An aspartate flanked by two more aspartates marks the site examined here, in a loop of a DUF732 domain-containing protein from Mycobacterium sp. GA-2829. Beside this acidic loop lie strands carrying both hydrophobic and polar side chains. The binder is an antibody Fv. All structures and binding outcomes below come from computer prediction, and none from a laboratory measurement.

Target sequence: MHALMGGAAQTPPAAPASALCGTVRLPATDAMHPMYVVAGDVGCDEAGSVVNRYLMDPGLERAGNTQAAEFLGWLCVSPTAVSAEVSGYAISCSRDDDEIQVK

Starting antibody: VH: QVQLQQSDAELVKPGASVKISCKASGYTSRLLIIHWVKQKPEQGLEWIGYIVVEYGVTKYNEKFKGKATLTADKSSSTAYMQLNSLTSEDSAVYFCKMNKGGYWGQGTTLTVSS VL: DIVMTQSQKFMSTSLGNRVSVTCKASQNVGSLLAWFQQKPGQSPKTLIYSASNRYSGVPDRFTGSGSGTDFTLTINNVQSEDLAEYFCQQSLNFDLTFGGGTKLEIK

Structure prediction before any mutation:
């Protein structure tokens, strides 16, 4: 039985809290990790592209123990394993009021 | 309410060093990025560098390498800028600026005078 | 370095008028452009990020527009408290660079 169509289903506004945007495989763990938009209104497709570029683009300069990299207004970092346990994320990317985390 | 509170104005002699502080409060960002900016009336605004407070990650304008050293205390959410070997060219107002939200500190006036 | 140019150093207007402050980037910065206001003797206050997005608490008479290399801050219905200097700033690189500023005076 199918009764989903009222002809006016609307998506409610996104909650102000973190939004899950799927999973990402991290090379360091060879495992899938959840990715979240934790601030701002960046969409999940863009968030995925940002994290994928951070992980995969061989042309990025990655600096220091946190592998800090800048591209297209984003700054991404990968805390060390010890720092990641404290912070609760494996990757954080920030641009203006937008923030993405891979946990 | 987000606030960046900087240390008080400094009057120092040439050759000295000074350390300016910038304490962040009321912010909700999980990554606190603090920029430092120099302002002189006739020379406009110059970017000095940034620090990621949580991890101590820094980047400097090449012009200020050797002149400025950026550090931070994660536990107090405070960024610091040390300026070395001061000359009259270093006399300026120095601002800290939070990357997210575009918040600015109130400025710290440095006067280098013999 | 990305050079930001504000060709008008000084502008004068009257209460209630519309003014536009322009900024040109030496290369394509997309929409990664901010505008901030600095009143005499005060710290800067950021008005606009990402070319057109107002920060909370910024009056809607301030409007940012443009993309790529050419950007405009428009102030509608100019008020006396708008007496200030206005700067653009690129955010494509974290090596921030700033326009030279435009001083707005109100007759």
């Amino acid at each position: 039985m199918h009764a989903l169509m009222g002809g006016a289903a609307q998506t409610p506004p996104a909650a102000p809290a973190s939004a899950l945007c799927g999973t990402v495989r991290l090379p360091a763990t060879d495992a899938m990790h959840p990715m979240y938009v934790v601030a701002g209104d960046v969409g999940c497709d863009e968030a995925g592209s940002v994290v994928n570029r951070y992980l995969m683009d061989p042309g990025l300069e990655r600096a220091g123990n946190t592998q800090a990299a800048e591209f297209l207004g984003w700054l991404c970092v990968s805390p060390t394993a010890v720092s990641a346990e404290v912070s609760g994320y494996a990757i954080s990317c920030s641009r203006d009021d937008d923030e993405i985390q891979v946990k | 309410q987000v606030q960046l509170q900087q240390s008080d104005a400094e009057l120092v002699k040439p050759g000295a060093s000074v350390k300016i502080s910038c304490k962040a409060s009321g912010y909700t960002s999980r990554l606190l990025i603090i920029h430092w900016v120099k302002q002189k009336p006739e020379q406009g605004l110059e970017w000095i560098g940034y620090i990621v407070v949580e991890y101590g990650v820094t980047k400097y304008n090449e012009k200020f390498k050797g002149k400025a050293t950026l550090t931070a205390d994660k536990s107090s959410s405070t960024a610091y800028m040390q300026l070395n070997s001061l000359t009259s060219e270093d006399s300026a107002v120095y601002f800290c600026k939070m990357n997210k939200g575009g918040y600015w500190g109130q400025g710290t006036t440095l006067t280098v005078s013999s | 370095d990305i050079v930001m140019t504000q060709s008008q150093k000084f502008m004068s207007t009257s209460l209630g008028n519309r003014v536009s402050v322009t900024c040109k980037a030496s290369q394509n910065v997309g929409s990664l452009l901010a505008w901030f206001q600095q009143k005499p003797g005060q710290s800067p206050k950021t008005l606009i990020y990402s070319a057109s997005n107002r920060y909370s608490g910024v009056p809607d008479r301030f409007t940012g527009s443009g993309s790529g290399t050419d950007f405009t801050l428009t102030i509608n219905n100019v008020q006396s408290e708008d007496l200030a200097e206005y700067f653009c700033q690129q955010s494509l690189n974290f090596d921030l660079t700033f326009g030279g500023g435009t001083k707005l005076e109100i007759k």

Heavy-chain residues carry the prefix H:, light-chain residues L:, and target residues no prefix. Numbering runs sequentially along each chain and follows no antibody scheme. Each variant is made from, and compared with, the baseline, meaning the best design so far.

## Variant 1: H:p.Tyr55Phe

H:Tyr55, in CDR-H2, rests against Thr66, Val77, Pro79 and Tyr89, and hydrogen-bonds to Tyr89. Replacing it with phenylalanine leaves predicted binding about the same, and the baseline stays. The ring keeps those neighbors without the hydrogen bond, while H:Lys100 gains a salt bridge to Glu99. The hydroxyl appears to contribute little.

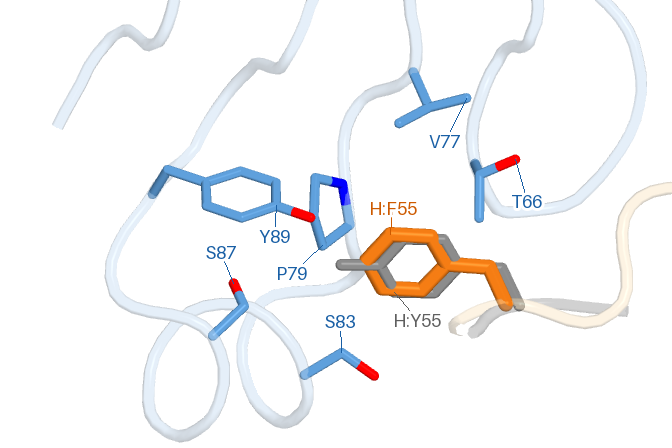
H:p.Tyr55Phe near Thr66, Val77, Pro79 and Tyr89, with the old side chain gray, the new one orange and target residues blue. In every panel, a dashed line is a polar contact in that particular model; only those that persist from model to model count as bonds in the text.

## Variant 2: L:p.Phe94Leu

In CDR-L3, L:Phe94 lies across Glu70, Gly73, Trp74 and Leu75. The leucine variant outperforms the baseline in silico and takes its place. L:Leu94 touches only Glu70 and Leu75. Elsewhere, L:Leu32 gains contact with Arg95, and L:Ser50 loses its hydrogen bond to Asp96. A smaller aliphatic side chain may fit here more comfortably than a rigid ring, even though it covers less of the target.

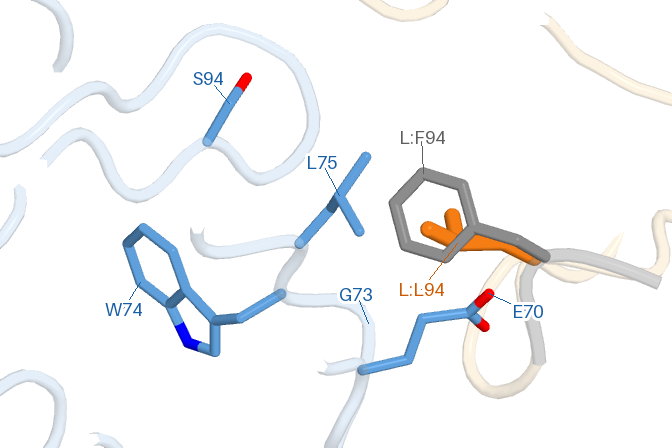
L:p.Phe94Leu beside Glu70, Gly73, Trp74 and Leu75.

## Variant 3: H:p.Asn99Asp

H:Asn99, in CDR-H3, only grazes Ser94, Arg95 and Asp96. Changing it to aspartate is disfavored by the calculation, so the mutation is dropped. The antibody repositions, leaving H:Asp99 at the fringe of Asp96 and Asp97. H:Lys100 gains hydrogen bonds to Ser94 and the backbones of Asp96 and Asp98, but these apparently cannot offset a new negative charge facing an acidic loop.

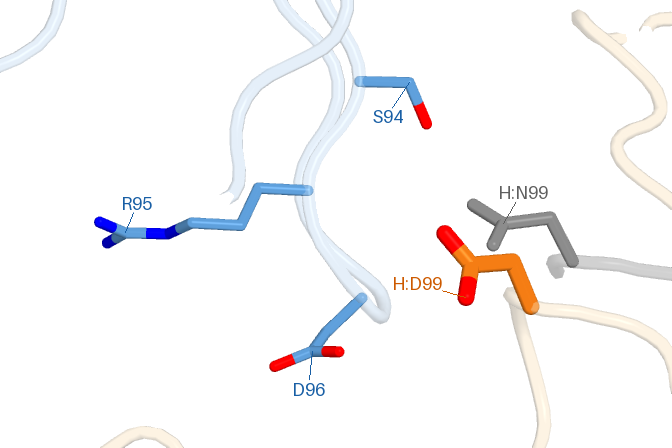
H:p.Asn99Asp with Ser94, Arg95 and Asp96.

## Variant 4: H:p.Tyr55Phe

On the baseline containing L:Leu94, H:Tyr55 contacts Thr66, Val77 and Pro79 and hydrogen-bonds to Tyr89. Phenylalanine is neither favored nor disfavored, and tyrosine stays. H:Phe55 exchanges the hydrogen bond for nonpolar contact with Tyr89, seemingly an even trade.

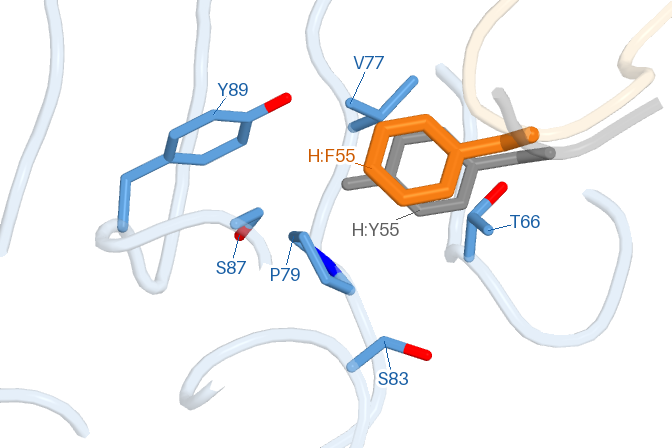
H:p.Tyr55Phe among Thr66, Val77, Pro79 and Tyr89.

## Variant 5: L:p.Tyr55Arg

The light chain's own position 55 is in CDR-L2, where L:Tyr55 leans on Asp97, the middle aspartate of the loop, and hydrogen-bonds to it. Arginine here is predicted to stabilize the complex and joins the baseline. L:Arg55 forms a salt bridge with Asp97. Across the interface, the H:Arg30 backbone gains a hydrogen bond to Glu99, and H:Leu31 reaches Ser92. The likely benefit is charge complementarity, as a cation replaces a neutral partner for the carboxylate.

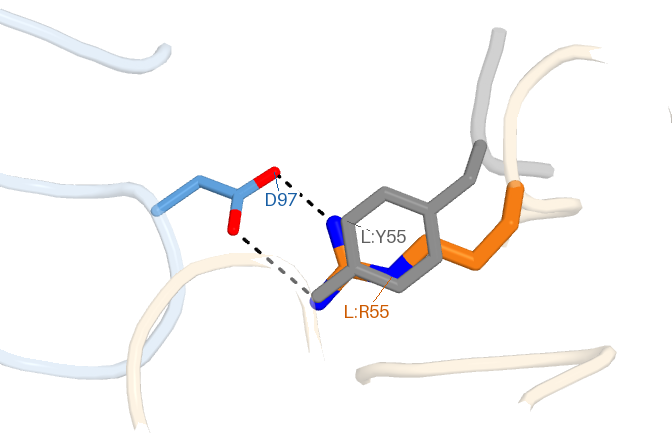
L:p.Tyr55Arg next to Asp97.

## Variant 6: H:p.Asn99Asp

With L:Arg55 in place, H:Asn99 makes only marginal contact with Asp96. The aspartate variant underperforms in silico and is discarded. H:Asp99 stays at the edge of Asp96, H:Lys100 gains hydrogen bonds to Ser94 and the Asp98 backbone, and H:Leu31 loses Ser92. Repulsion is again a plausible cause, since like charges need not touch to oppose each other.

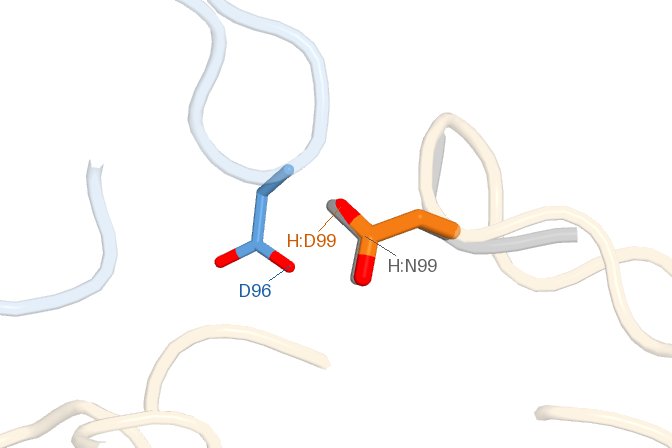
H:p.Asn99Asp near Asp96.

## Variant 7: H:p.Tyr55Gln

Glutamine now replaces H:Tyr55, whose ring covers Thr66, Val77 and Pro79 and whose hydroxyl bonds to Tyr89. This variant is predicted to bind far worse and is not kept. H:Gln55 merely brushes Thr66, Val77 and Pro79, with no bond to Tyr89. Given that phenylalanine is tolerated, the loss probably comes from removing the broad ring from a largely nonpolar patch.

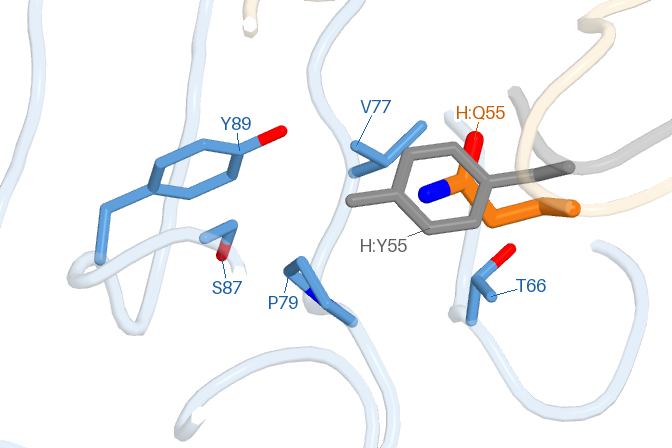
H:p.Tyr55Gln with Thr66, Val77, Pro79 and Tyr89.

## Variant 8: H:p.Tyr55Phe

Phenylalanine is tried on the L:Arg55 baseline, where H:Tyr55 still meets Thr66, Val77, Pro79 and Tyr89. The calculation sees essentially no difference, and the baseline holds. H:Phe55 touches the same residues without a hydrogen bond. The H:Arg30 backbone bond to Glu99 and the H:Leu31 contact with Ser92 disappear at no evident cost.

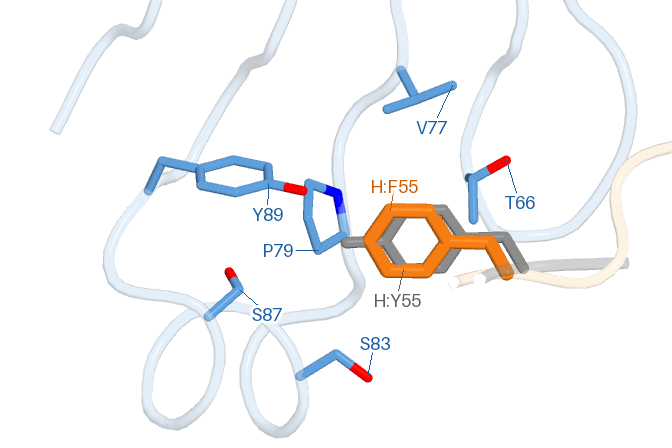
H:p.Tyr55Phe against Thr66, Val77, Pro79 and Tyr89.

## Variant 9: H:p.Tyr55Asp

This mutation puts aspartate in place of H:Tyr55, the partner of Thr66, Val77, Pro79 and Tyr89. It is predicted to destabilize the complex severely and is set aside. The antibody settles differently, with H:Asp55 hydrogen-bonding to Thr66 and the backbones of Asn65 and Thr66, but leaving Val77 and Pro79. H:Glu54 and H:Leu31 gain contacts, while H:Arg30, H:Tyr50 and H:Val57 lose some. As with glutamine, a polar side chain seems a poor substitute for the ring, even when it finds hydrogen bonds.

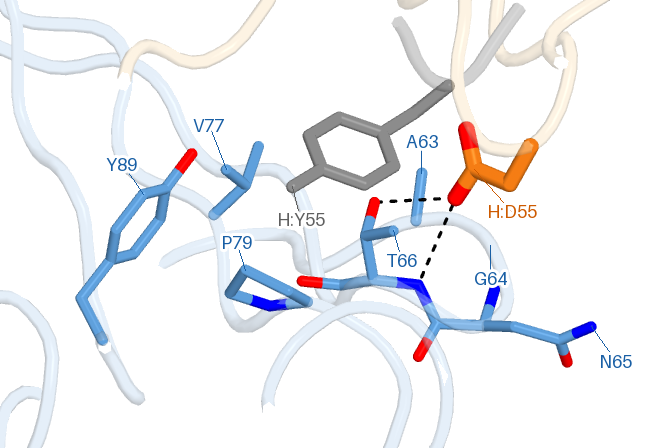
H:p.Tyr55Asp with Asn65, Thr66, Val77, Pro79 and Tyr89.

## Variant 10: H:p.Tyr50Asn

H:Tyr50, also in CDR-H2, lies against Glu70 and Leu75 and hydrogen-bonds to Glu70. The calculation strongly disfavors asparagine, so tyrosine remains. The variant yields no reliable binding arrangement, and its contacts cannot be interpreted. Asparagine is probably too short to do the tyrosine's work, though the roles of ring and hydroxyl are not separated here.

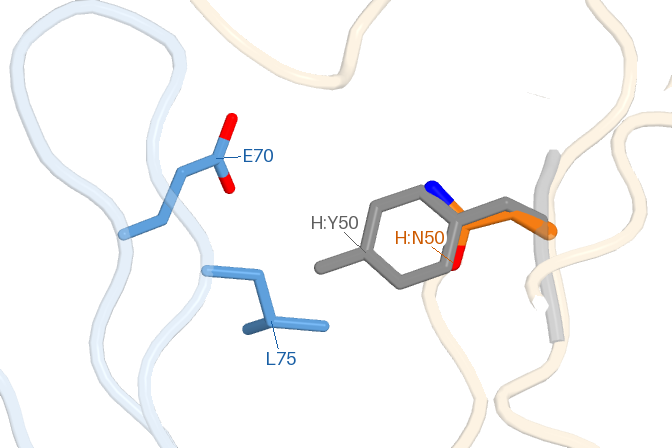
H:p.Tyr50Asn with Glu70 and Leu75.

## Variant 11: L:p.Leu32Phe

L:Leu32, in CDR-L1, sits against Arg95. With phenylalanine there, the antibody underperforms by a wide margin in silico, and the baseline is unchanged. L:Phe32 still touches Arg95, but the Fv moves, separating H:Leu31 from Ser92 and L:Leu92 from Leu72, and lifting the H:Tyr50 ring off Glu70. The extra bulk may act as a wedge that disturbs both chains.

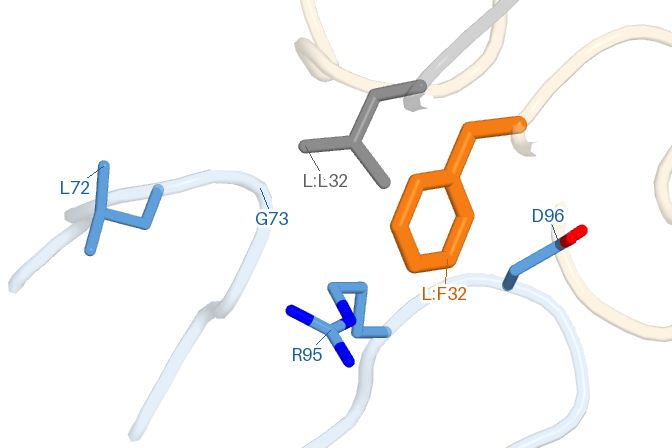
L:p.Leu32Phe near Leu72, Gly73, Arg95 and Asp96.

## Variant 12: H:p.Arg30Leu

In CDR-H1, H:Arg30 hydrogen-bonds to the Ser87 backbone and, through its own backbone, to Glu99. The leucine variant is predicted to bind better and becomes the baseline. H:Leu30 gives up those bonds and rests against Glu99. Its neighbor H:Leu31 gains contact with Ser94 and Glu99, plus a backbone hydrogen bond to Glu99. The gain may come from the loop seating more closely on the strands. The arginine formed no salt bridge, so its charge may have been of little use.

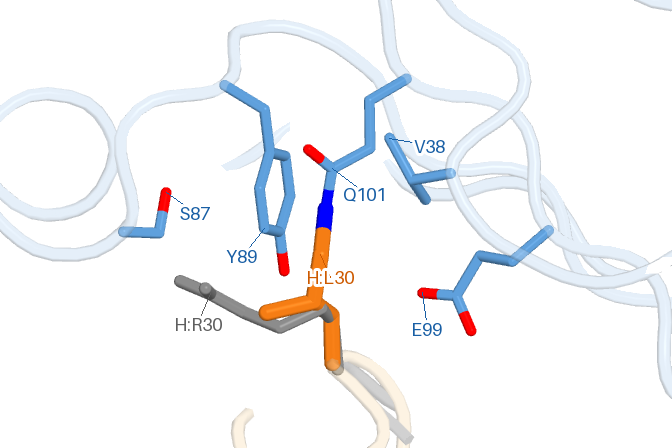
H:p.Arg30Leu among Val38, Ser87, Tyr89, Glu99 and Gln101.

## Variant 13: L:p.Leu94Val

L:Leu94, in contact with Glu70 and Leu75, is shortened to valine. Predicted binding hardly changes, and leucine is retained. L:Val94 touches Glu70 and Gly73 but no longer Leu75. Other contacts reshuffle: H:Leu30 reaches Val38, for example, and H:Asn99 gains a hydrogen bond to Asp96 as L:Ser50 loses one. Either aliphatic residue seems to suit this position.

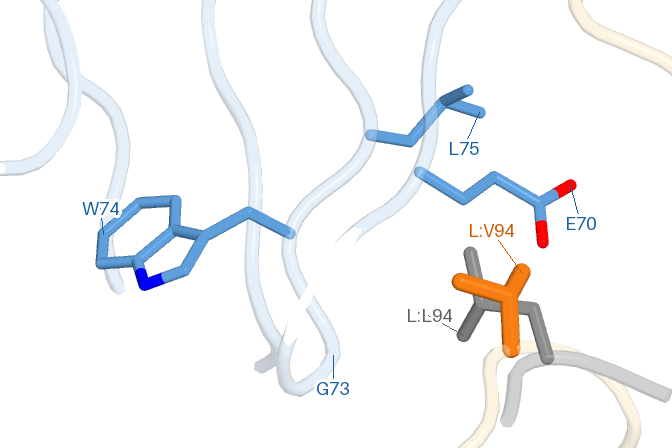
L:p.Leu94Val beside Glu70, Gly73, Trp74 and Leu75.

## Variant 14: H:p.Leu31Gln

H:Leu31, in CDR-H1, nestles among Val77, Ser92, Ser94 and Glu99, with its backbone bonded to Glu99. Glutamine is heavily disfavored by the calculation and is not carried forward. H:Gln31 keeps the backbone bond and adds a hydrogen bond to Ser94, but the nonpolar contacts vanish. H:Lys100 also loses its bonds to Ser94 and the backbones of Asp96 and Asp98. The amide probably fills the space poorly and may compete with the lysine for Ser94.

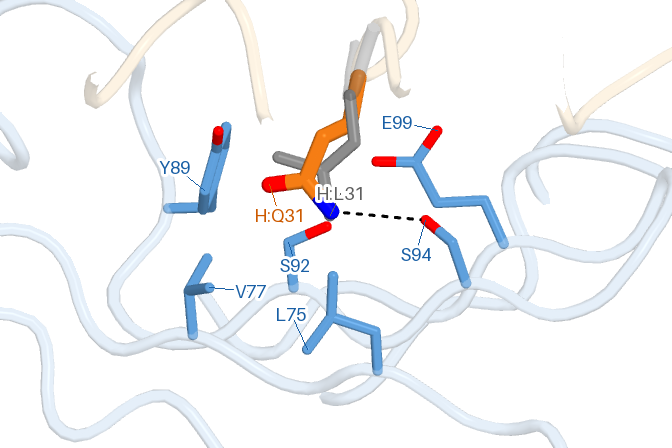
H:p.Leu31Gln with Val77, Ser92, Ser94 and Glu99.

## Variant 15: H:p.Tyr55Phe

On the H:Leu30 baseline, H:Tyr55 retains its contacts with Thr66, Val77 and Pro79 and its bond to Tyr89. The phenylalanine variant performs on a par in silico, so tyrosine stays. H:Phe55 covers the same patch, including Tyr89, and H:Lys100 loses some contact with Asp96. The hydroxyl looks dispensable in every background tested.

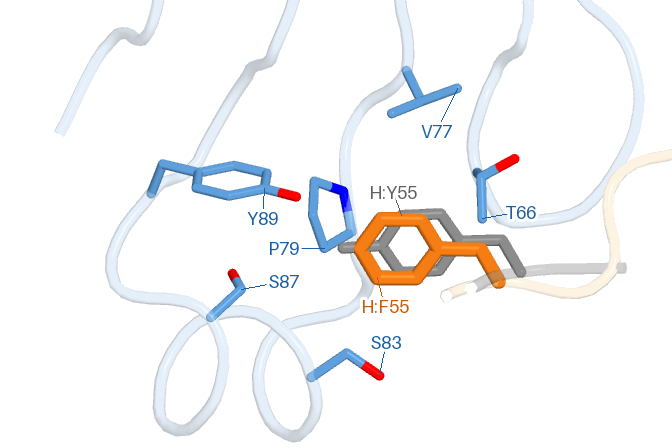
H:p.Tyr55Phe alongside Thr66, Val77, Pro79 and Tyr89.

## Variant 16: L:p.Ser91Pro

L:Ser91, in CDR-L3, lies just within reach of Gly73 and Asp96. Proline is predicted to destabilize the complex and is rejected. L:Pro91 retains only a faint contact with Gly73, a change too small to explain the result. Proline may constrain the loop next to L:Leu92, whose backbone hydrogen-bonds to that of Gly73.

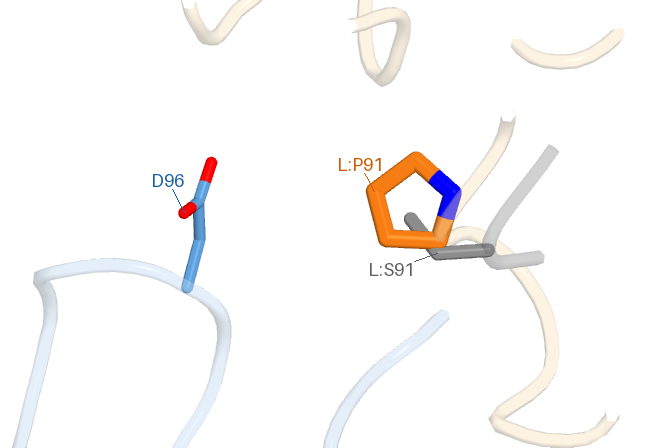
L:p.Ser91Pro near Asp96.

## Variant 17: H:p.Lys100Arg

H:Lys100, in CDR-H3, runs along Asp96, Asp97 and Glu99. It forms a salt bridge with Glu99 and hydrogen-bonds to Ser94 and the backbones of Asp96 and Asp98. Arginine is predicted to bind about equally well, and lysine is kept. H:Arg100 preserves the salt bridge, the Ser94 bond and contact with Asp97, but its backbone partner becomes Asp97. A long, positive side chain may matter more than the exact bonding pattern.

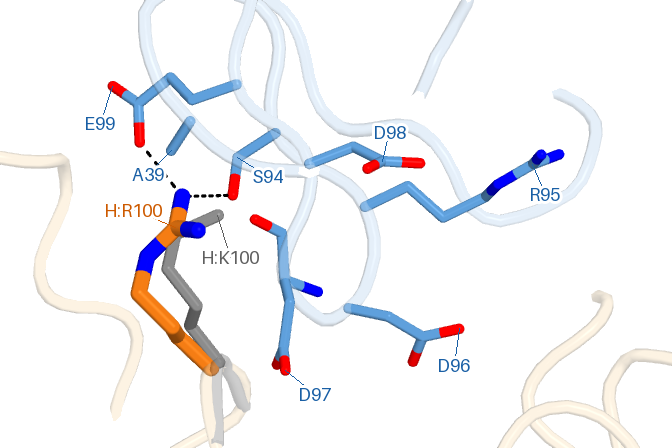
H:p.Lys100Arg with Ser94, Asp96, Asp97, Asp98 and Glu99.

## The resulting design

The best design overall is variant 12, which carries L:p.Phe94Leu, L:p.Tyr55Arg and H:p.Arg30Leu. It is predicted to bind far better than the starting antibody, and its interface is modelled with confidence.

Final antibody: VH: QVQLQQSDAELVKPGASVKISCKASGYTSLLLIIHWVKQKPEQGLEWIGYIVVEYGVTKYNEKFKGKATLTADKSSSTAYMQLNSLTSEDSAVYFCKMNKGGYWGQGTTLTVSS VL: DIVMTQSQKFMSTSLGNRVSVTCKASQNVGSLLAWFQQKPGQSPKTLIYSASNRRSGVPDRFTGSGSGTDFTLTINNVQSEDLAEYFCQQSLNLDLTFGGGTKLEIK

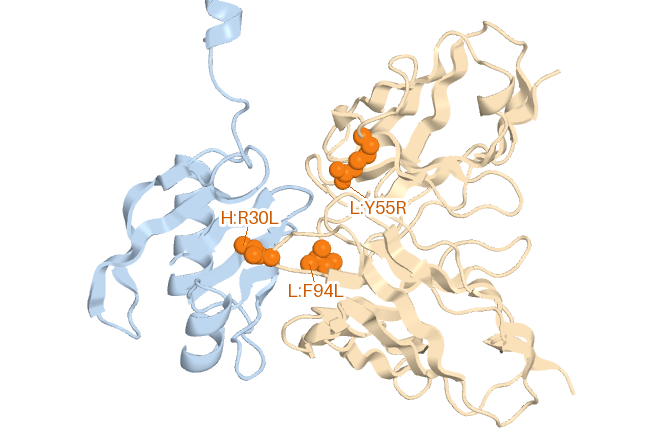
The final complex, with the target pale blue, the antibody pale orange and the side chains that differ from the start as orange spheres.

## What this target wants

Around the acidic stretch from Asp96 to Glu99, the predictions favor positive side chains that reach a carboxylate: arginine at L:55 for Asp97, and lysine or arginine at H:100 for Glu99. They disfavor aspartate at H:99, even though that position is only at the edge of contact.

Over the strands and neighboring loops, they favor well-fitted hydrophobic side chains. H:55 calls for an aromatic ring against Thr66, Val77, Pro79 and Tyr89, with the hydroxyl optional. H:50 does best with its tyrosine against Glu70 and Leu75. Leucine is preferred over glutamine at H:31, by Val77, and over arginine at H:30, by Glu99. Leucine or valine suits L:94. H:Ile33 on Leu75, the H:Lys59 salt bridge to Glu70, and the backbone bonds from L:Leu92 to Gly73 and H:Gly101 to Asp97 also support the modelled interface, but these residues remain untested.

The predictions argue against phenylalanine at L:32 or L:94 and proline at L:91. Above all, they disfavor smaller or more polar replacements at H:31, H:50 and H:55, where new hydrogen bonds, when they form, do not appear to repay the lost packing.